A Minibinder for a Palm Proteinase Inhibitor-Like Protein

A methionine in a surface loop, its flexible, greasy side chain open to a partner, marked the binding site on this proteinase inhibitor-like protein from the palm family, Arecaceae. The binder was a helical protein of 86 residues. All structures and outcomes below were predicted by computer, and none was checked by experiment.

Target sequence: MGGYCRRSPDPSGLACPGKMAWLELMGKTANEAVRMIEDDNRYIDNVVVVHERPPGVPSDEVQCCNRVFLIVNDQNIVVEFPYVG

Starting binder: MSEIEKLAERLLKEKDFEKAIEILEEADLSDEELTEVMIEIGKQAKDKALRTYFLQIIVKLYRKYKKDPEKREQILAMAAIFQDLQ

That methionine, target M20, lay against T52 and L55 on the binder's fourth helix and F82 on its fifth. The same helices reached target L23, E24, F81 and Y83. Each trial was compared with the parent sequence, meaning the best design so far.

Trial 1 combined A79M and A80Y. Binder A79 rested against target L23 and F81, while A80 grazed L23. Predicted binding was sharply down, and no reliable complex emerged. One or both larger side chains probably held the helix away from the target.

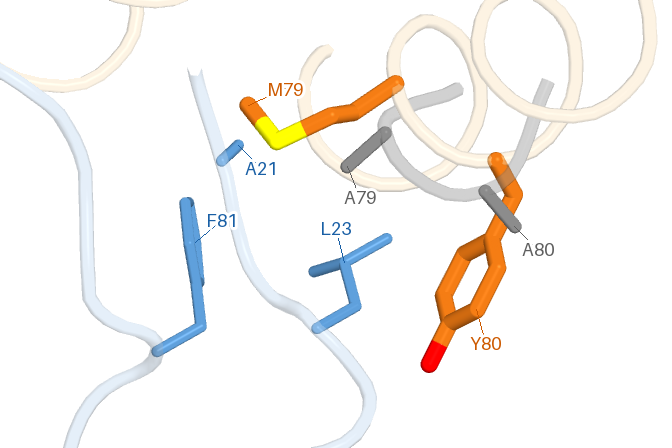
A79M and A80Y near target A21, L23 and F81, with old side chains gray, new ones orange and target residues blue. These views use one predicted model apiece and draw its polar contacts as dashes; a bond that most other predictions lack is treated as absent in the text.

Trial 2 paired Q56N with Q86L. Binder Q56 brushed target Q63, and Q86 contacted target K19 and hydrogen-bonded to the backbone of M20 and A21. Modelled binding came out weaker, with the binder's placement uncertain. Leucine cannot make side-chain hydrogen bonds, a possible cost, though neither substitution was tried alone.

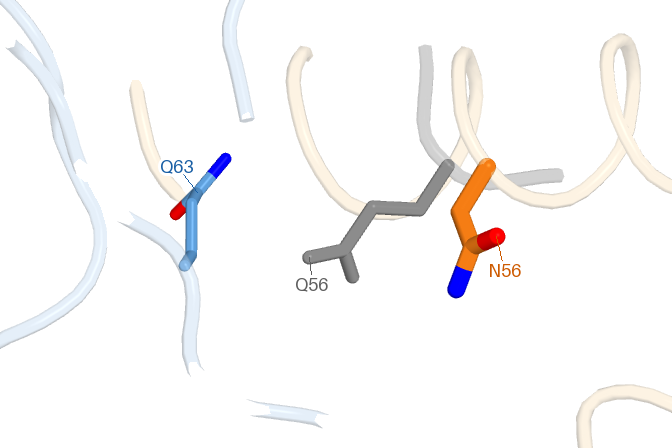
Q56N near target Q63, with the variant overlaid on the earlier pose.

Trial 3 made Q83E. Binder Q83 lay against target L23 and hydrogen-bonded to its backbone and to E24. Predicted binding worsened greatly, leaving no dependable arrangement. Glutamate keeps glutamine's shape but lacks its hydrogen-bond donor, and its charge probably repelled target E24.

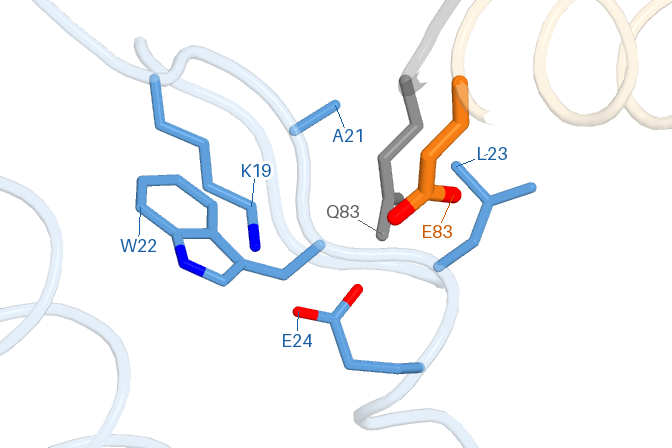
Q83E among target K19, A21, W22, L23 and E24.

Trial 4 introduced R63Q and K66A. Binder R63 hydrogen-bonded to target Y83, and K66 skimmed target E80. Computed binding held steady. The glutamine kept the Y83 bond and added one to the backbone of target V57, while the alanine made no lasting contact. Elsewhere, binder K60 gained a salt bridge to target D60, and binder T52 lost its bond to the target L14 backbone. Such gains and losses may have balanced.

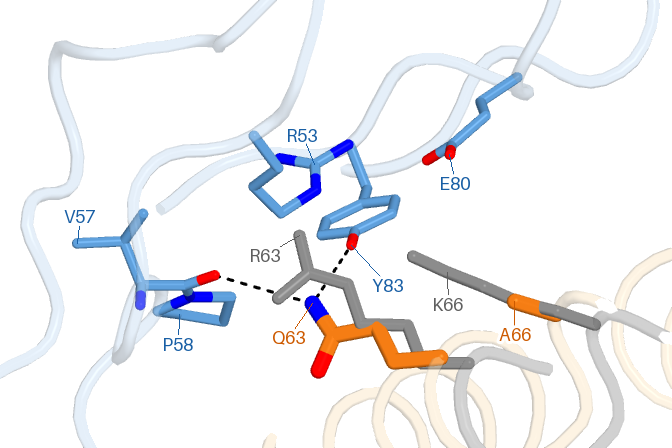
R63Q and K66A with target V57, P58, E80 and Y83.

Trial 5 examined Q56V, replacing the binder glutamine that brushed target Q63. Predicted binding was essentially unaffected. The valine grazed target V62 instead, suggesting that this peripheral position contributed little.

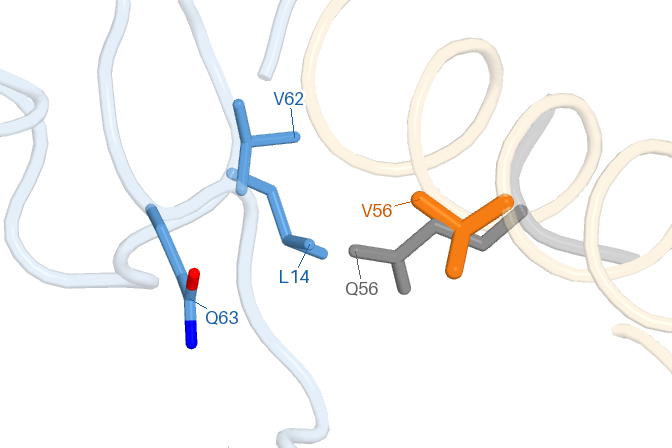
Q56V near target L14, V62 and Q63.

Trial 6 joined L55K and L76M. Binder L55 sat against target M20, and L76 against target F81. The pair was judged likely to bind far worse, and the model could not settle on a complex. Burying a charge against methionine would be costly, but the change at 76 may also have contributed.

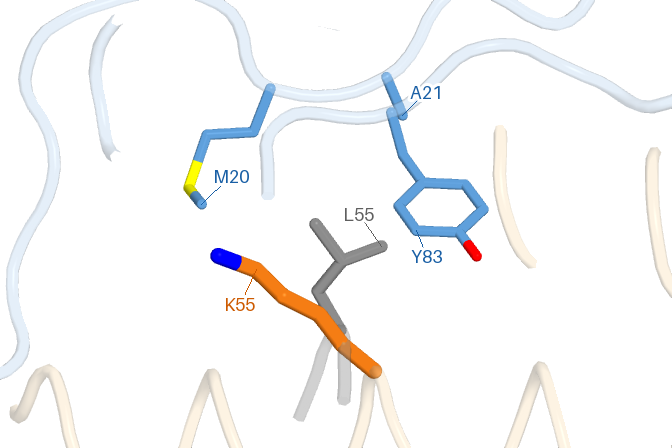
L55K near target M20, A21 and Y83, with the variant overlaid on the earlier pose.

Trial 7 made F82I, at a binder ring that met target M20 and A21. Predicted binding was down, with no trustworthy docking. A shorter, branched side chain perhaps filled the space less well than an aromatic ring.

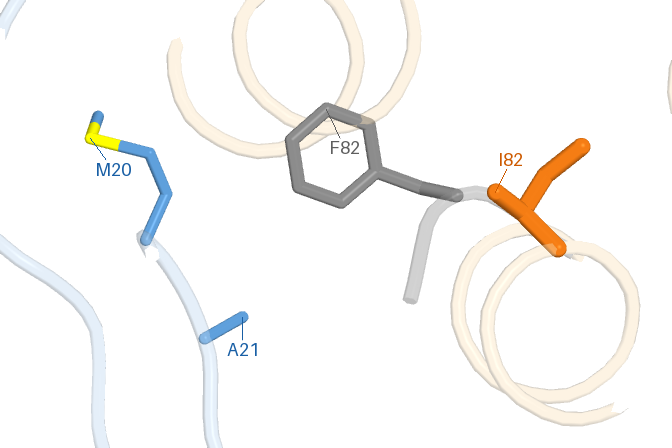
F82I beside target M20 and A21.

Trial 8 tested K48L, where the binder's lysine leaned on target A15. Modelled binding came out about equal to the parent's. Leucine kept the contact, which apparently needed only a stretch of hydrocarbon.

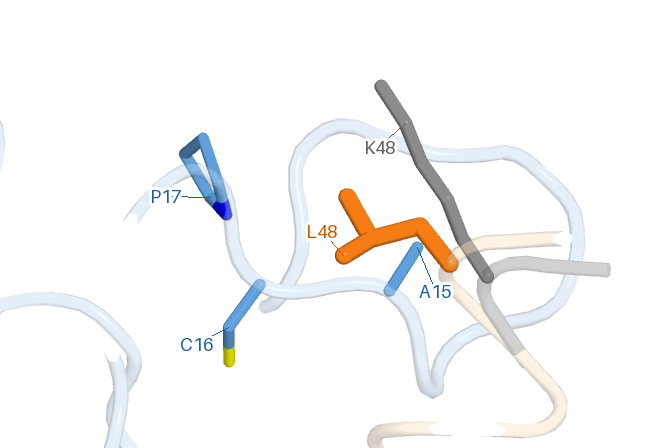
K48L beside target A15, C16 and P17.

Trial 9 combined F17Y and I41L, in the binder's second and third helices. Neither original residue touched the target consistently. Predicted binding improved, and this variant became the parent sequence. Y17 just reached target E61, while L41 stayed clear. Binder K48 gained a hydrogen bond to the target G18 backbone, binder L76 picked up target M26, and binder T52 lost its bond to target L14. The helices may have shifted subtly, though neither substitution could be credited alone.

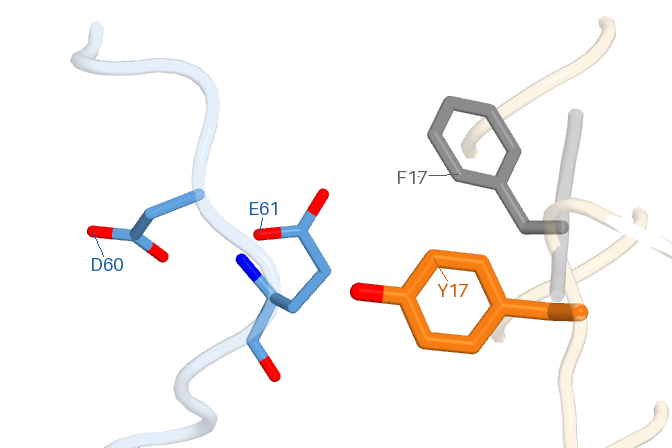
F17Y near target D60 and E61, with the old binder overlaid on the new pose.

Trial 10 brought together R63A, Q83H and Q86D. Binder R63 hydrogen-bonded to target Y83, Q83 engaged target L23 and E24, and Q86 met target K19 and the backbone of M20 and A21. Computed binding deteriorated severely, and no clear complex formed. Disturbing so many polar contacts at once was the likely cause.

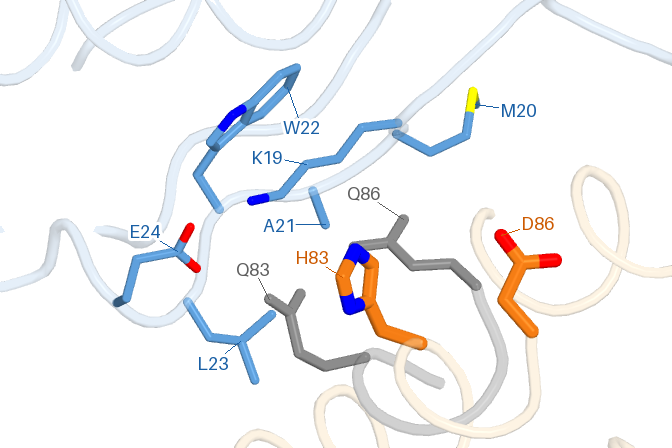
Q83H and Q86D along target K19, M20, A21, W22, L23 and E24.

Trial 11 examined L76F. Binder L76 nestled against target M26 and F81. Predicted binding was greatly diminished, and the binder could not be placed reliably. The rigid ring was probably too bulky for a space that suited leucine.

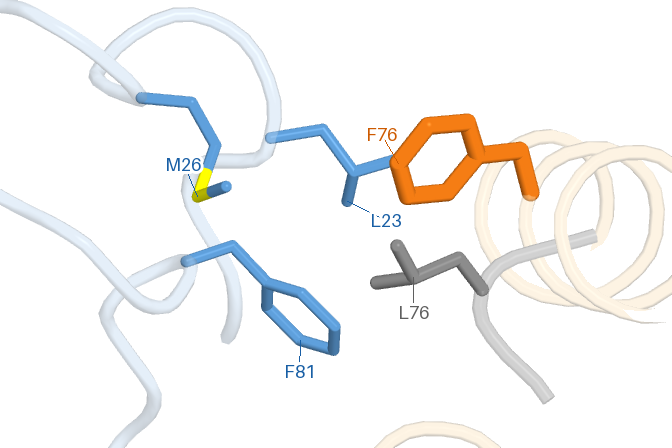
L76F with target L23, M26 and F81.

Trial 12 made R72H, A80M and F82L. Binder R72 formed a salt bridge with target E80, A80 grazed target L23, and F82 contacted target M20 and A21. This was probably a much poorer binder, with no convincing modelled complex. A lost charge pair, crowding at 80 or the missing ring could each have mattered.

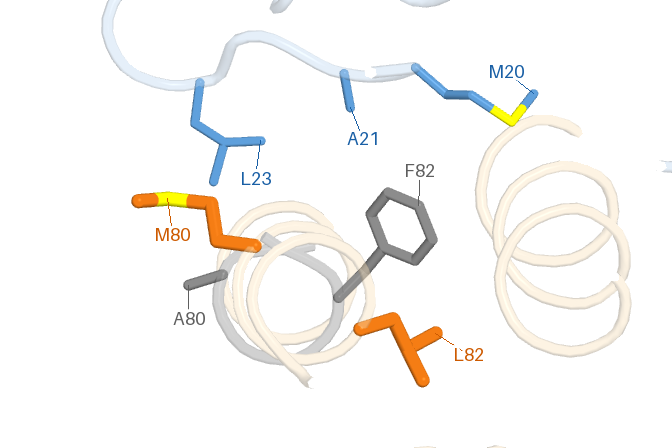
F82L and A80M near target M20, A21 and L23, with the variant overlaid on the earlier pose.

Trial 13 introduced V59P within the binder's fourth helix, where valine met target Y83. Predicted binding was down. Proline touched both target F81 and Y83, but the bond from binder K48 to target G18 and the salt bridge from binder R72 to target E80 disappeared. Lacking a backbone hydrogen-bond donor, proline probably distorted the helix.

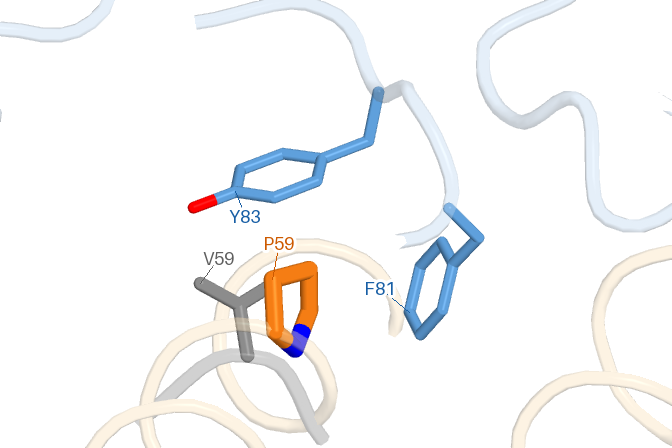
V59P against target F81 and Y83.

Trial 14 tested Y17I, replacing the binder tyrosine that skimmed target E61. Modelled binding came out stronger, and the variant was carried forward as the parent sequence. Isoleucine made no persistent target contact, so the contacts did not explain the gain.

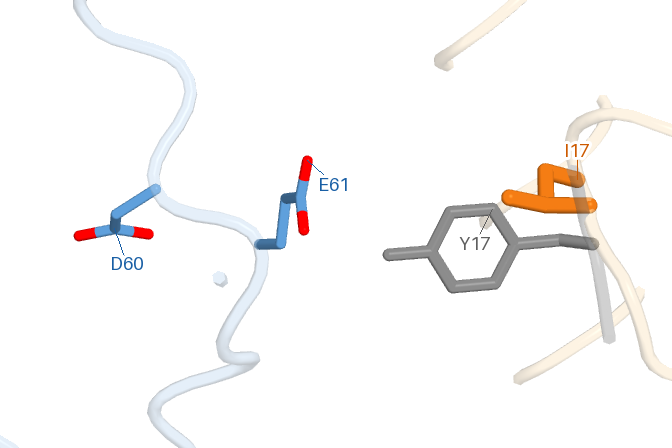
Y17I near target D60 and E61.

Trial 15 made F54I, at a fourth-helix position in the binder with no regular target contact. Predicted binding worsened greatly. Isoleucine also stayed clear of the target, yet binder Q83 lost its hydrogen bonds to target L23 and E24, and binder F82 left target A21. The ring probably supported the binder's core, keeping the contacting helices aligned.

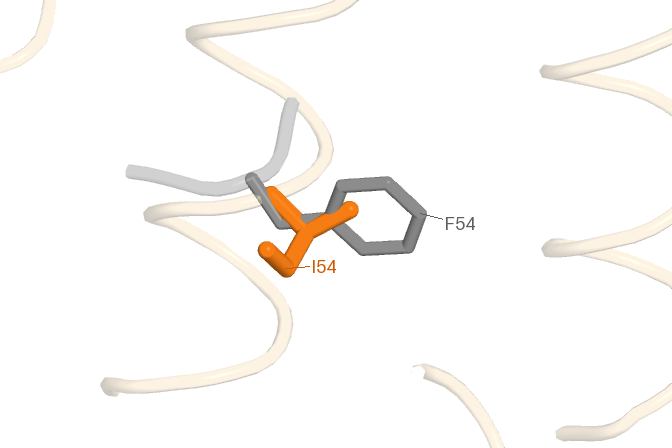
F54I, with no target residue close enough to be drawn.

Trial 16 introduced Y62H. Binder Y62 lay across target E80 and F81. Computed binding deteriorated. Histidine only brushed those residues, its smaller, more polar ring apparently covering the patch less well.

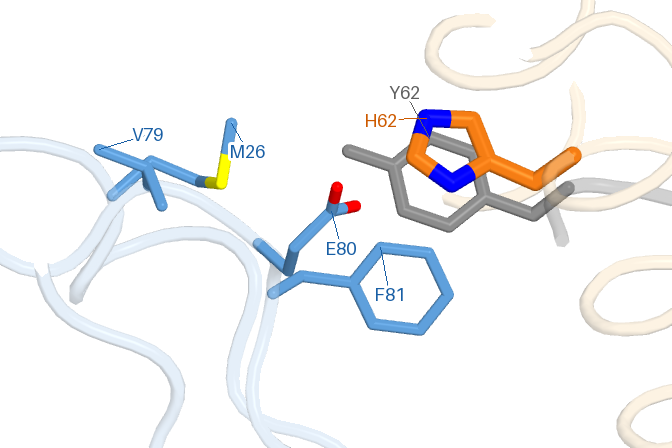
Y62H with target M26, V79, E80 and F81.

Trial 17 examined T52I, R63H and F82L together. Binder T52 touched target M20, R63 hydrogen-bonded to target Y83, and F82 touched target A21. Predicted binding was much diminished, with the arrangement unresolved. The causes could not be separated, although another nonaromatic residue at 82 fitted the earlier pattern.

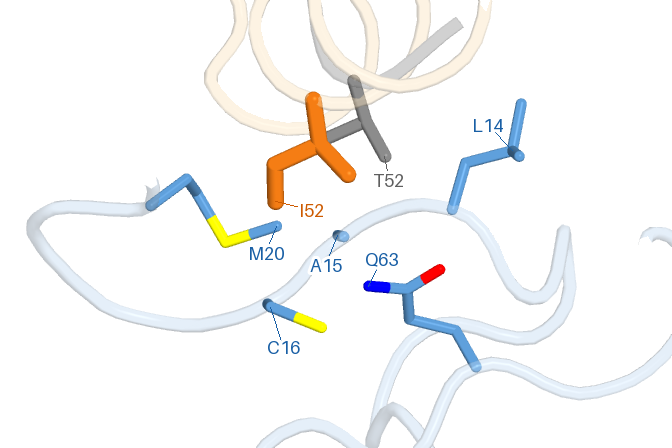
T52I among target L14, A15, C16, M20 and Q63.

Trial 18 made T52N, again at the binder threonine beside target M20. The prediction suggested a neutral change. Asparagine kept that contact and hydrogen-bonded to target Q63 and the L14 backbone, while binder K48 lost touch with target A15. The new bonds may merely have replaced bonds to water.

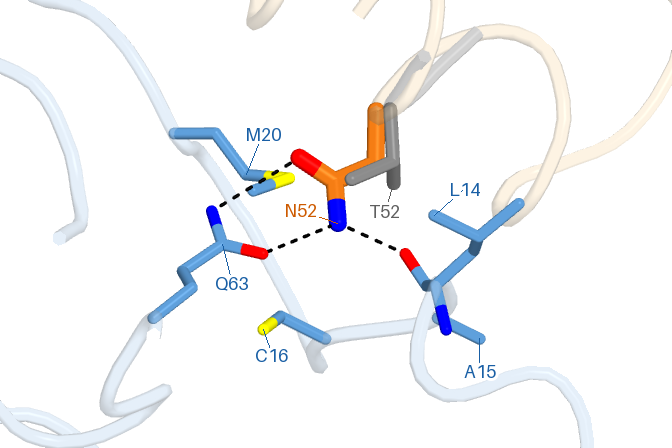
T52N among target L14, A15, C16, M20 and Q63.

Trial 19 combined E9K, I17Y and F82W. Binder E9 and I17 had no lasting target contacts, and F82 rested on target A21. Predicted binding was up, and all three substitutions were kept. Y17 grazed target L14, while K9 and W82 made no steady contact. Binder K48 gained target M20, and binder Q86 lost its backbone bonds to target M20 and A21. These contacts offered no clear explanation, and since tyrosine at 17 had earlier trailed isoleucine, no simple preference emerged there.

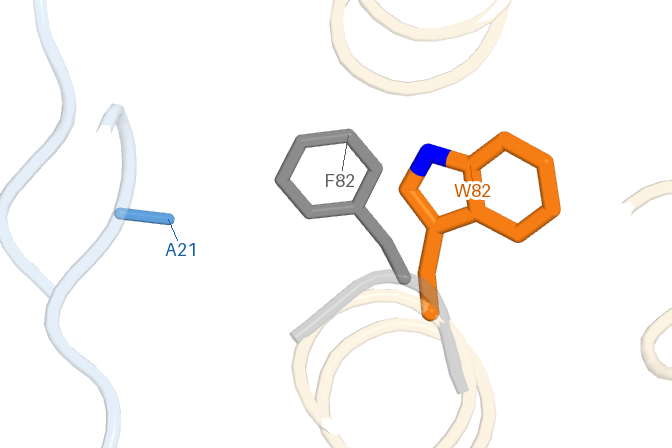
F82W near target A21.

This design was the best overall. It differed from the start by E9K, F17Y, I41L and F82W, and was predicted to bind far better, through a confidently modelled interface.

Final binder: MSEIEKLAKRLLKEKDYEKAIEILEEADLSDEELTEVMIELGKQAKDKALRTYFLQIIVKLYRKYKKDPEKREQILAMAAIWQDLQ

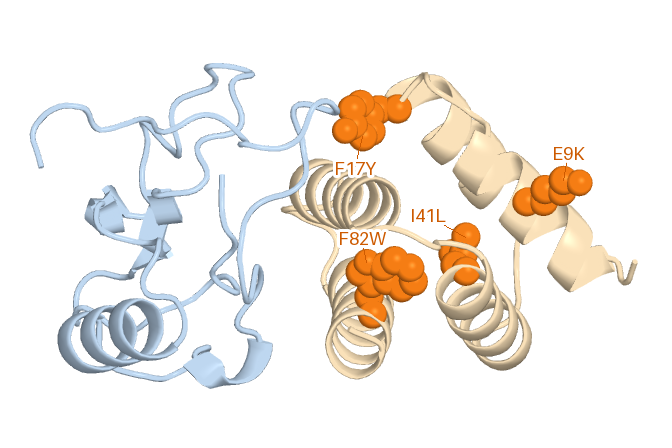
The final complex, with the target pale blue, the binder pale orange and side chains that differ from the start as orange spheres.

The predictions favored a closely fitted, largely nonpolar face with polar edges. Binder K48, T52 and L55 surrounded target M20, with leucine tolerated at 48 and asparagine at 52 in earlier parents. Binder V59, Y62, L76 and A79 enclosed target F81, and the models preferred the larger ring at 62, leucine over phenylalanine at 76, and probably small residues at 79 and 80. At the edges, they favored a long hydrogen-bond donor at binder 63 for target Y83, and neutral glutamine at binder 83 for target L23 and E24. Aromatic residues fared best at binder 54 and 82, even without steady target contact.

The predictions argued against a negative charge facing target E24, proline within the fourth helix, extra bulk beside target L23 and F81, and possibly a buried charge against target M20. Every improving trial left the final design's main contact residues unchanged, suggesting that this target favored preserving that face while adjusting the residues around it.